Researcher: The target is an L7Ae/L30e/S12e/Gadd45 family protein from Bacillota: MPTSMQTLLGFAKKAGKLAAGESAVEAMLKRGIVNLVILAEDLPEKRKSYWLRRCDHLNVDSLTLGTKDELGRALGLSPRSILAVTDTQMAQAIKLKGKQIT

The starting binder is a nanobody: QVQLVESGGGLVQAGGSLRLSCAASGRTDGIFLAGWFRQAPGKERESVAAILLSDGTTHYADSVKGRFTISRDNSKNTVYLQMNSLKPEDTAVYYCAAADPNEVNPDDPYDYWGQGTQVTVSS

Predicted starting complex, target first:
């Protein structure tokens, strides 16, 4: 995962614009405040399919980016399989830059 | 399409202060994130501070927390870095940077960069 993406994710967490982990992400999705969901590349396919369908149902954008270890390191945390970004402009920047990587 | 110009660098004694300014011009209405970076000779460029322009939320490198303050004046399209209690290890070229969510450079979180301003802290 590029240093540029690590910087954006790290800032989003520090700014209070990012939630990490399945329970936190689900809670944020229910509140309708999520603008991007990020899924780890090494998440099992069954779990990826679940979250992709959830996002489609809620009309929320998603991106597959980085391993659980890479996502955790970007946030200064243990491995994380799923993230939610709540700031609109930050979500857009992450989405567009992330798609250029993959 | 966005131009960033830094000012306020110079030579200062250890323990002193400097205030850097970054003035933005051009198509600035898409800018959502601004930051300061620095690069010392023979070292990689490193993040110093960043500010989210929508709500003023800030972030600092551990090495500068409590000493540096990033702030903004949206009416002037200007971002500032107040540097207090300066140390010789703060010596570097300081760069202002800005991000636009519609730019697609995956190698860089920031899409526009200034030319840099030299800060030199003598012992």
């Amino acid at each position: 995962m590029p240093t540029s993406m690590q910087t954006l994710l790290g800032f989003a967490k520090k700014a209070g614009k990012l939630a990490a982990g399945e329970s936190a992400v689900e809670a944020m999705l229910k509140r309708g405040i999520v603008n991007l969901v990020i899924l780890a590349e090494d998440l099992p396919e069954k779990r990826k399919s679940y979250w992709l369908r959830r996002c489609d149902h809620l009309n929320v954008d998603s991106l597959t980016l980085g391993t659980k270890d890479e996502l955790g390191r970007a946030l200064g945390l243990s491995p994380r399989s799923i993230l939610a970004v709540t700031d609109t402009q930050m979500a857009q920047a992450i989405k567009l830059k992330g798609k250029q990587i993959t | 399409q966005v131009q960033l110009v830094e000012s306020g660098g110079g030579l200062v004694q250890a323990g002193g202060s400097l205030r850097l300014s970054c003035a933005a011009s051009g198509r600035t209405d898409g800018i959502f994130l601004a930051g300061w970076f620095r690069q010392a000779p023979g070292k990689e460029r490193e993040s110093v501070a960043a500010i989210l322009l929508s709500d003023g939320t800030t972030h600092y490198a551990d090495s500068v927390k409590g000493r540096f303050t990033i702030s903004r004046d949206n009416s002037k399209n200007t971002v500032y870095l107040q540097m207090n209690s300066l140390k010789p290890e703060d010596t570097a070229v300081y760069y202002c940077a800005a991000a636009d969510p519609n730019e697609v450079n995956p190698d860089d979180p920031y899409d526009y960069w200034g030319q840099g301003t030299q800060v030199t802290v003598s012992s």

How does it sit on the target?

Modeller: Numbering runs sequentially along each chain, with no antibody scheme. Binder L33, A50, L52 and H59 gather around target F11, and binder D55 forms a salt bridge with target K17. F32 in CDR1 rests against target Q89, M90 and A93. CDR3 spans helical stretches near both ends of the target chain, its D111 pairing with target K97. The structures are modelled, so every effect on binding is a prediction rather than a measurement.

Researcher: The first round is S54T+N102D, in CDR2 and CDR3. What happens?

Modeller: Computed binding goes down. Binder S54 only grazes target D87 and Q89, while binder N102 hydrogen-bonds to target Q92. The variant has no reliable placement, and neither change can be blamed alone.

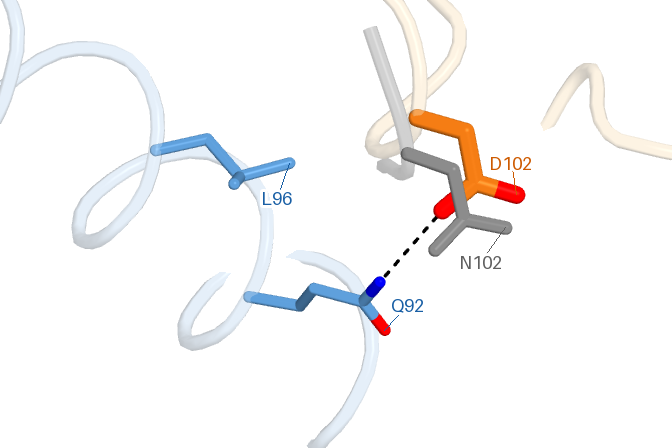
N102D near target Q92 and L96, with the old side chain gray, the new one orange and target residues blue. Each close-up shows one of several predicted models, with close polar atoms joined by dashes; the text follows the consensus of the predictions, so the two can differ.

Researcher: What about N105Q in CDR3?

Modeller: It comes out behind in the prediction. Binder N105 has a hydrogen bond to target K97 involving the backbone. Glutamine carries the same amide one carbon farther out, which might spoil the fit, but its placement is uncertain.

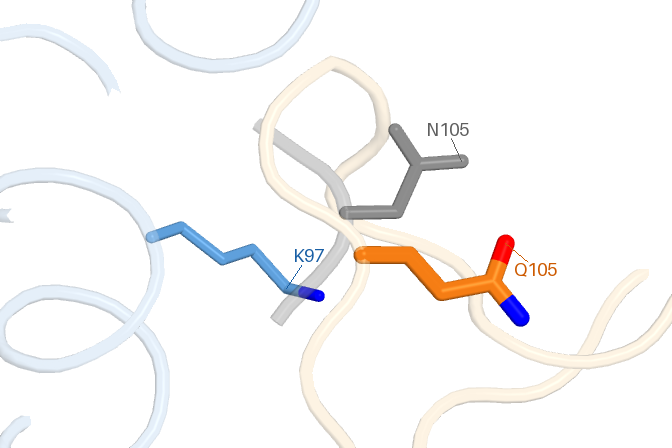
N105Q beside target K97.

Researcher: And L52Y+D108E, in CDR2 and CDR3?

Modeller: Predicted affinity increases greatly, and both changes enter the running best. Binder L52 lies against target F11 and K17, whereas tyrosine meets target A15, K17 and M90. Binder E108 keeps the backbone hydrogen bond with target K97. Target F11 also gains binder Y110 and loses binder A50. The ring plausibly covers more surface, though this round cannot separate the two changes.

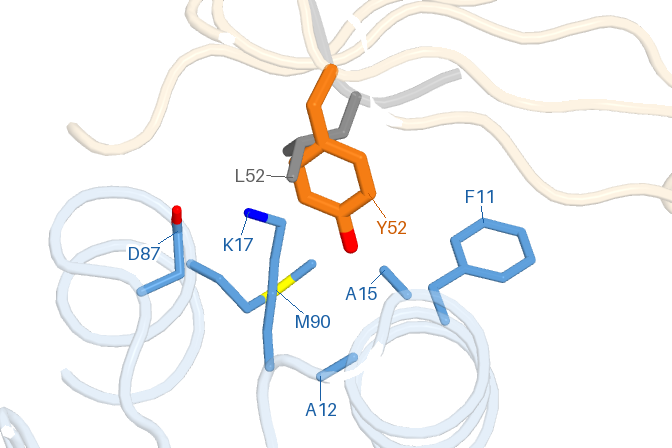
L52Y among target F11, A15, K17 and M90.

Researcher: How does S54L in CDR2 fare?

Modeller: Predicted binding is sharply reduced. The serine just brushes target Q89, and the leucine variant finds no dependable pose. A bulky, nonpolar side chain may fit poorly at this polar edge.

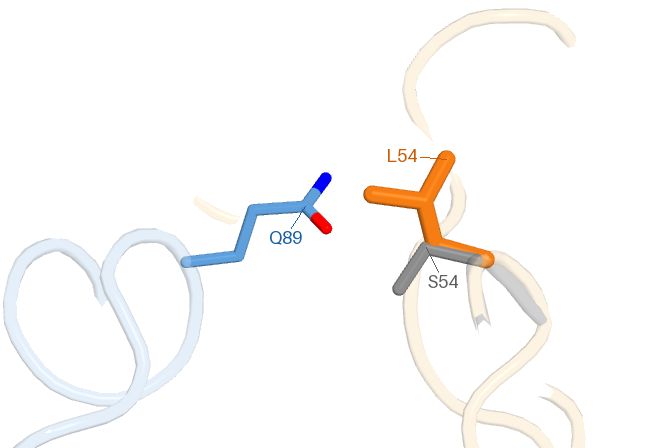
S54L laid onto the earlier pose, near target Q89.

Researcher: What does P101A do in CDR3?

Modeller: It is inferior by the score. Proline contacts target Q89, Q92 and A93, while alanine reaches only Q89. Removing the ring gives up helix contact and may also loosen the loop.

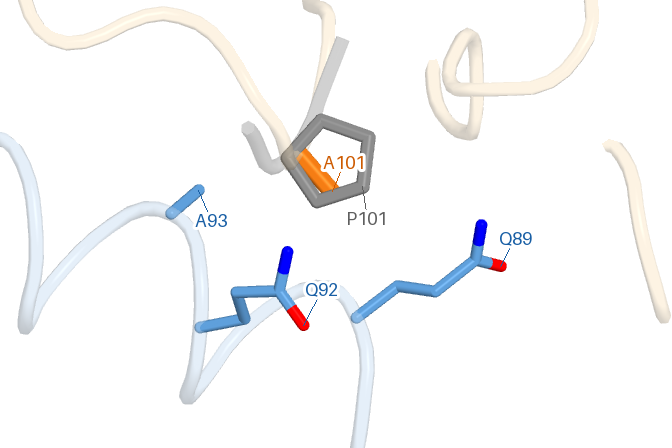
P101A with target Q89, Q92 and A93.

Researcher: What about Y52D in CDR2?

Modeller: Computed binding goes down steeply. Tyrosine lies against target A15, K17 and M90, and with aspartate the binder cannot be placed confidently. A short carboxylate probably cannot replace the ring's nonpolar surface, even with a lysine nearby.

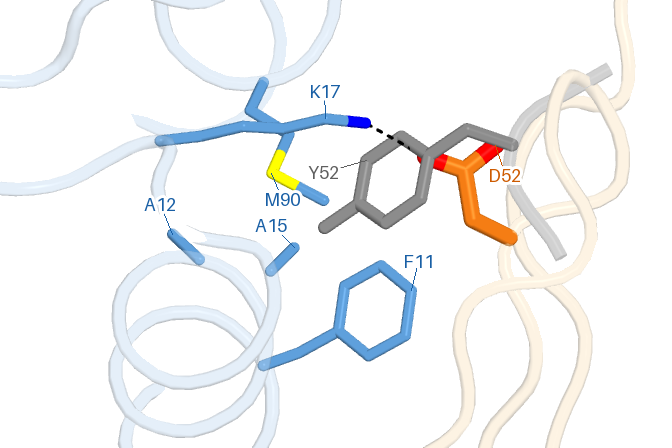
Y52D near target F11, A15, K17 and M90.

Researcher: And Y52D+V104R, which adds a CDR3 change?

Modeller: The pair comes out far behind in the prediction. Besides removing the ring, it puts a long, charged side chain where binder V104 touches target L96 and Q100. No trustworthy pose emerges. Since Y52D is already costly alone, the arginine's effect is unknown.

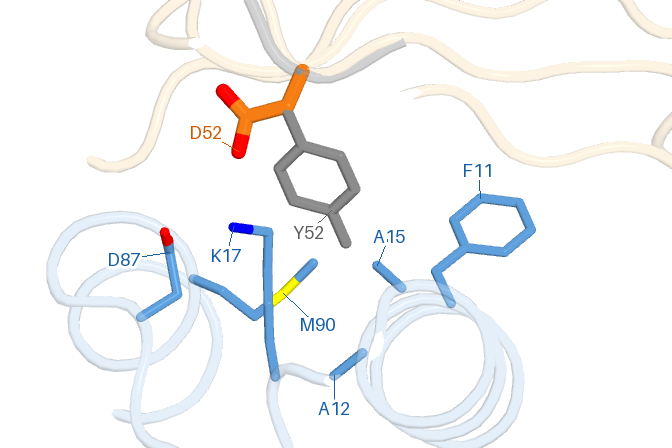
Y52D laid onto the earlier pose, near target A15, K17, D87 and M90.

Researcher: How about P106T in CDR3?

Modeller: Predicted affinity decreases. Threonine keeps proline's backbone hydrogen bond with target S4 and its contact with target Q100, but loses target I101. Binder E108 also loses its bond to target K97, and binder P109 leaves target L8. That suggests the proline helps position its neighbours.

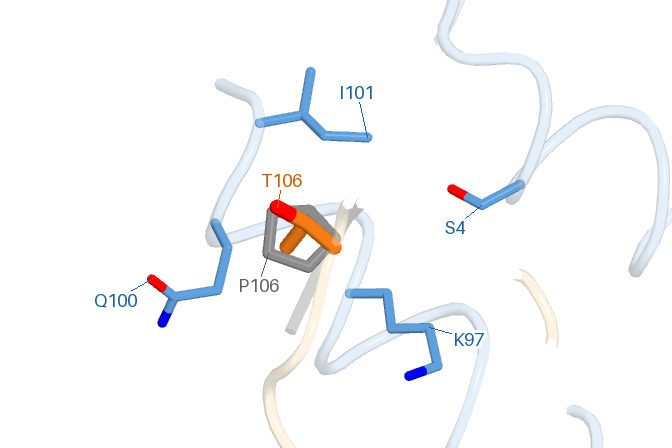
P106T with target S4, K97, Q100 and I101.

Researcher: What follows from D55Q in CDR2?

Modeller: It is far inferior by the score. The aspartate forms a salt bridge with target K17, which neutral glutamine cannot do. The lost charge pairing is the likely cause, although the variant has no reliable pose to inspect.

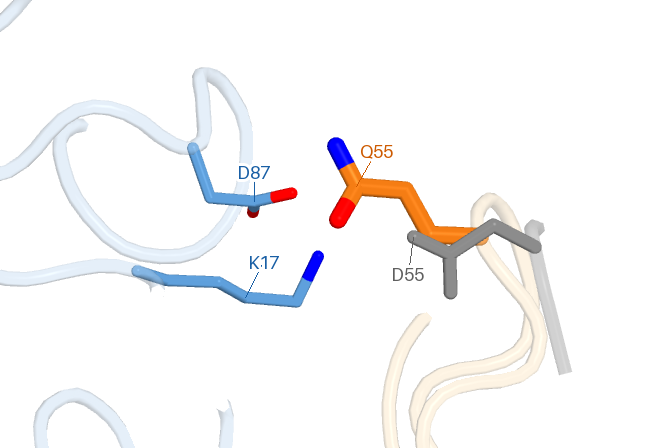
D55Q laid onto the earlier pose, near target K17 and D87.

Researcher: And A99L in CDR3?

Modeller: Computed binding goes up by a wide margin, and A99L joins L52Y+D108E in the running best. Alanine has no consistent target contact, whereas leucine reaches target T7, L8 and K97, apparently filling unused space between the helices. The binder shifts, bringing its F32 against target L8 and its A50 and Y52 against target F11. In exchange, binder Y52 leaves target A15, and binder P101 leaves target Q89 and Q92.

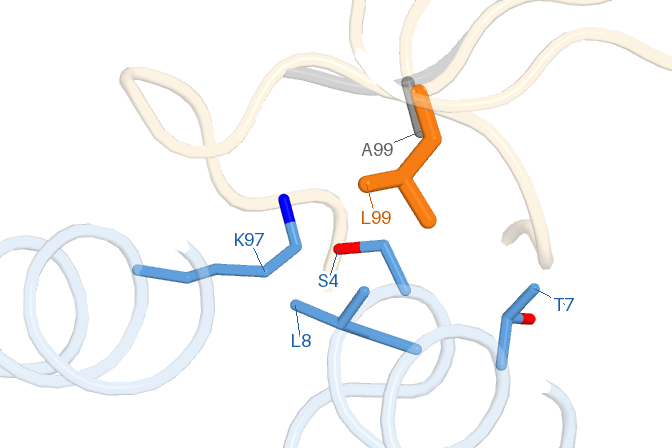
A99L near target S4, T7, L8 and K97, with the old binder laid onto the new pose.

Researcher: What does D111W do, toward the end of CDR3?

Modeller: Predicted binding is greatly reduced. The aspartate hydrogen-bonds to target S4 and makes a salt bridge with target K97. The variant's placement is unresolved, but a large, uncharged ring seems a poor substitute at such a polar spot.

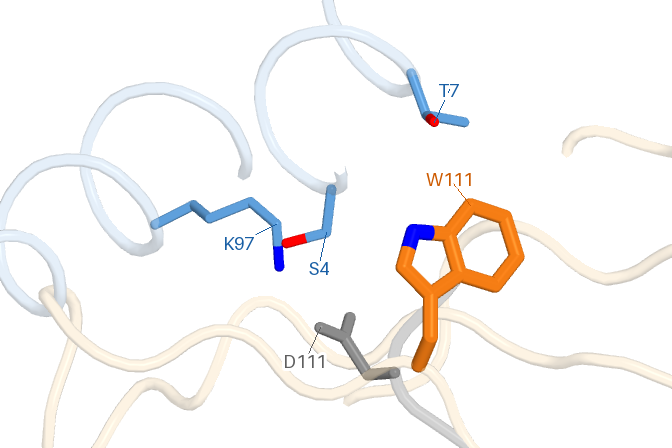
D111W laid onto the earlier pose, near target S4, T7 and K97.

Researcher: How does Y52W in CDR2 compare?

Modeller: Predicted binding is essentially unchanged, so tyrosine stays. In the running best it touches target F11, K17, D87 and M90, with a hydrogen bond to D87. Tryptophan keeps F11 and M90 and trades the others for target L8, Q89 and A93. Meanwhile, binder F32 loses target L8, Q89 and M90. The larger ring seems to take over surface already covered, so gains and losses may cancel.

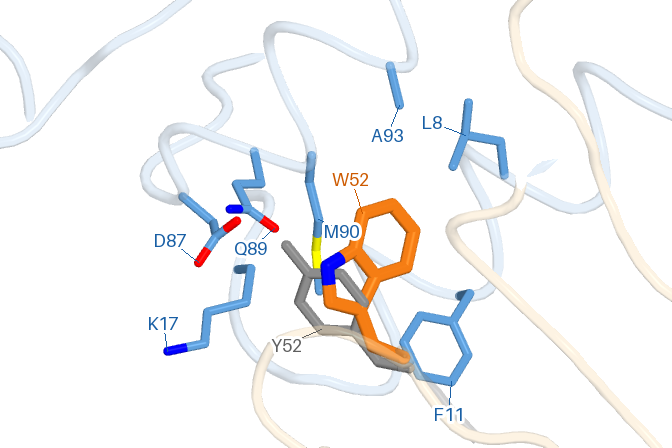
Y52W among target L8, F11, K17, D87, Q89 and M90.

Researcher: And S54G in the same loop?

Modeller: It comes out about level in the prediction, and serine stays. Serine by now hydrogen-bonds to target Q89. Glycine hardly reaches that residue, but binder Y52 picks up a hydrogen bond to it, which may compensate.

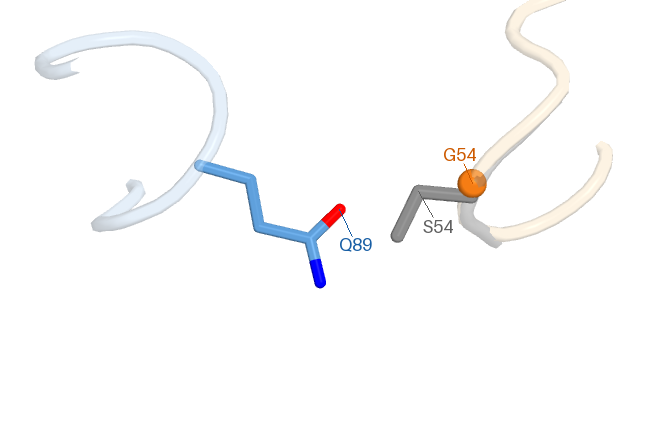
S54G beside target Q89.

Researcher: What about P101K+P109L, both in CDR3?

Modeller: Predicted affinity decreases sharply. Binder P101 rests on target A93 and L96, with a hydrogen bond between its backbone and that of target K97; lysine instead meets target Q89 and Q92. Binder P109 touches target T3 and has a backbone hydrogen bond with target T7; leucine lies against target S4, T7 and L8.

The pose shifts. Some contacts appear, including a hydrogen bond from binder N102 to target Q92, but binder Y52 and S54 lose their bonds to target D87 and Q89, and binder F32 leaves target L8. The prolines may hold a useful loop shape, though their effects are mixed here.

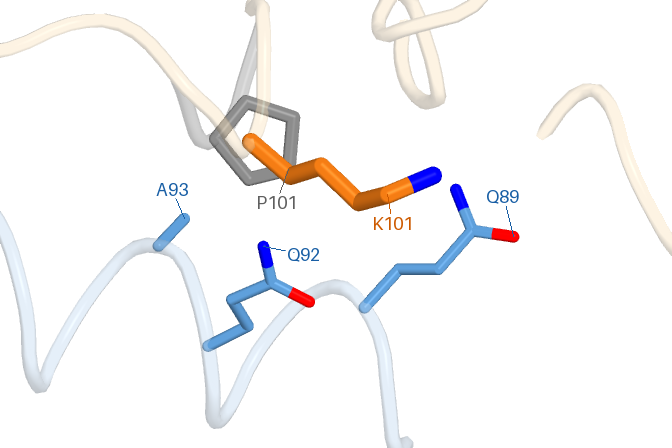
P101K near target Q89, Q92 and A93, with the old binder laid onto the new pose.

Researcher: What happens with L99Q in CDR3?

Modeller: Predicted binding is improved, and glutamine replaces leucine in the running best. It gives up leucine's contacts with target T7 and L8, still lies against target K97, and adds hydrogen bonds to K97 and the backbone of target S4. Elsewhere, binder F32 trades target Q89 and M90 for K97, binder H59 gains target F11, binder P109 settles against target T7, and binder N102 leaves target L96. The site appears to reward reach, and more so with a polar tip.

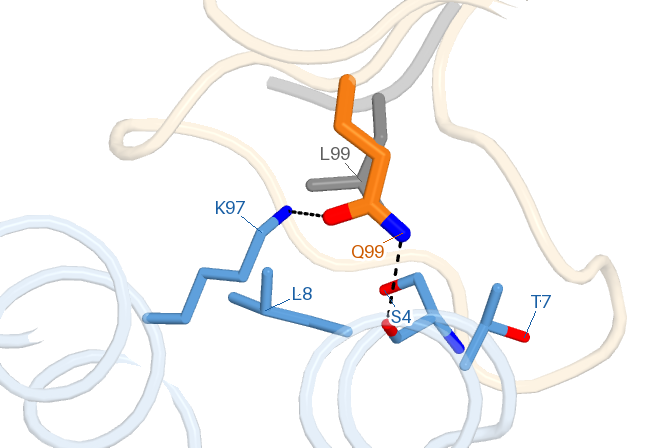
L99Q with target S4, T7, L8 and K97.

Researcher: And the neighbouring CDR3 changes N102I+E103R?

Modeller: Together they are far inferior by the score. Binder N102 and E103 have backbone hydrogen bonds with target Q100 and K97, respectively. Neither replacement keeps a lasting contact, and the binder sits differently. Reversing a charge near a lysine could contribute, as could losing the amide, but neither is isolated.

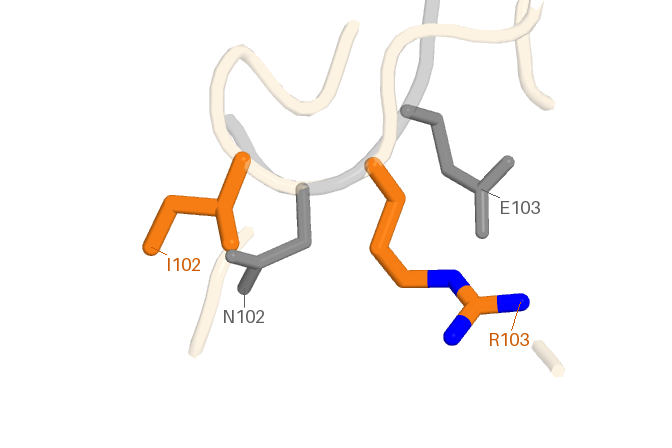
N102I+E103R, with the old binder laid onto the new pose.

Researcher: How about D107W in CDR3?

Modeller: Computed binding goes down a long way. Aspartate only skims target T3, tryptophan holds no consistent contact, and the binder adopts another pose. So slight a contact does not explain so large a loss.

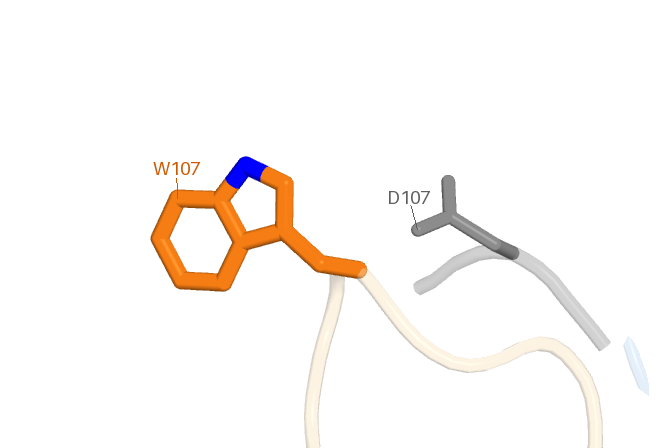
D107W, with the old binder laid onto the new pose.

Researcher: What does S54D+N102L do, across CDR2 and CDR3?

Modeller: It falls far behind in the prediction. Binder S54 hydrogen-bonds to target Q89, and binder N102 has a backbone hydrogen bond with target Q100. The variant cannot be placed reliably. Another negative charge beside binder D55, near target D87, may be unfavorable, or leucine may disturb CDR3.

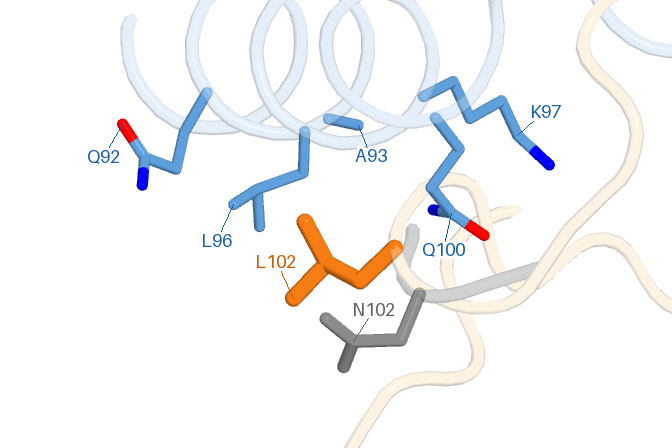
N102L laid onto the earlier pose, near target Q92, L96, K97 and Q100.

Researcher: Which design is best overall?

Modeller: The one carrying L52Y+A99Q+D108E. Its predicted binding is greatly improved over the start, and its interface is modelled with confidence.

Its sequence is: QVQLVESGGGLVQAGGSLRLSCAASGRTDGIFLAGWFRQAPGKERESVAAIYLSDGTTHYADSVKGRFTISRDNSKNTVYLQMNSLKPEDTAVYYCAAQDPNEVNPDEPYDYWGQGTQVTVSS

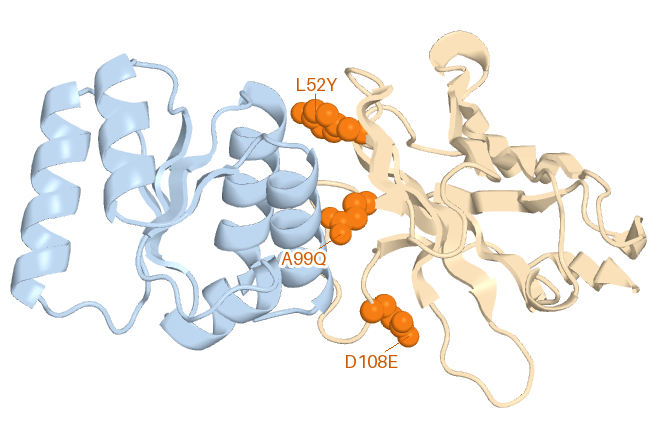
The whole final complex, with the target pale blue, the binder pale orange and side chains that differ from the start as orange spheres.

Researcher: What does this target want from a binder?

Modeller: The predictions favor covering target F11 and its neighbours, using binder L33, A50, H59 and an aromatic residue at 52. Tyrosine and tryptophan do about equally well there, while aspartate does much worse. They also favor acidic side chains at binder 55 and 111, opposite target K17 and K97.

At binder 99, they prefer a side chain long enough to bridge the target's helices, with hydrogen-bonding glutamine ahead of leucine and leucine well ahead of alanine. Binder 54 does best small, as serine or glycine. Proline is preferred at binder 101 and 106, probably for both contact and loop shape. Binder E108 is carried along without separate evidence of benefit.

The predictions argue against neutralizing either salt bridge, putting a bulky nonpolar residue at binder 54 or 107, or lengthening binder N105. Changes at binder 102, 103, 104 and 109 lose only as members of pairs, so their individual needs remain open.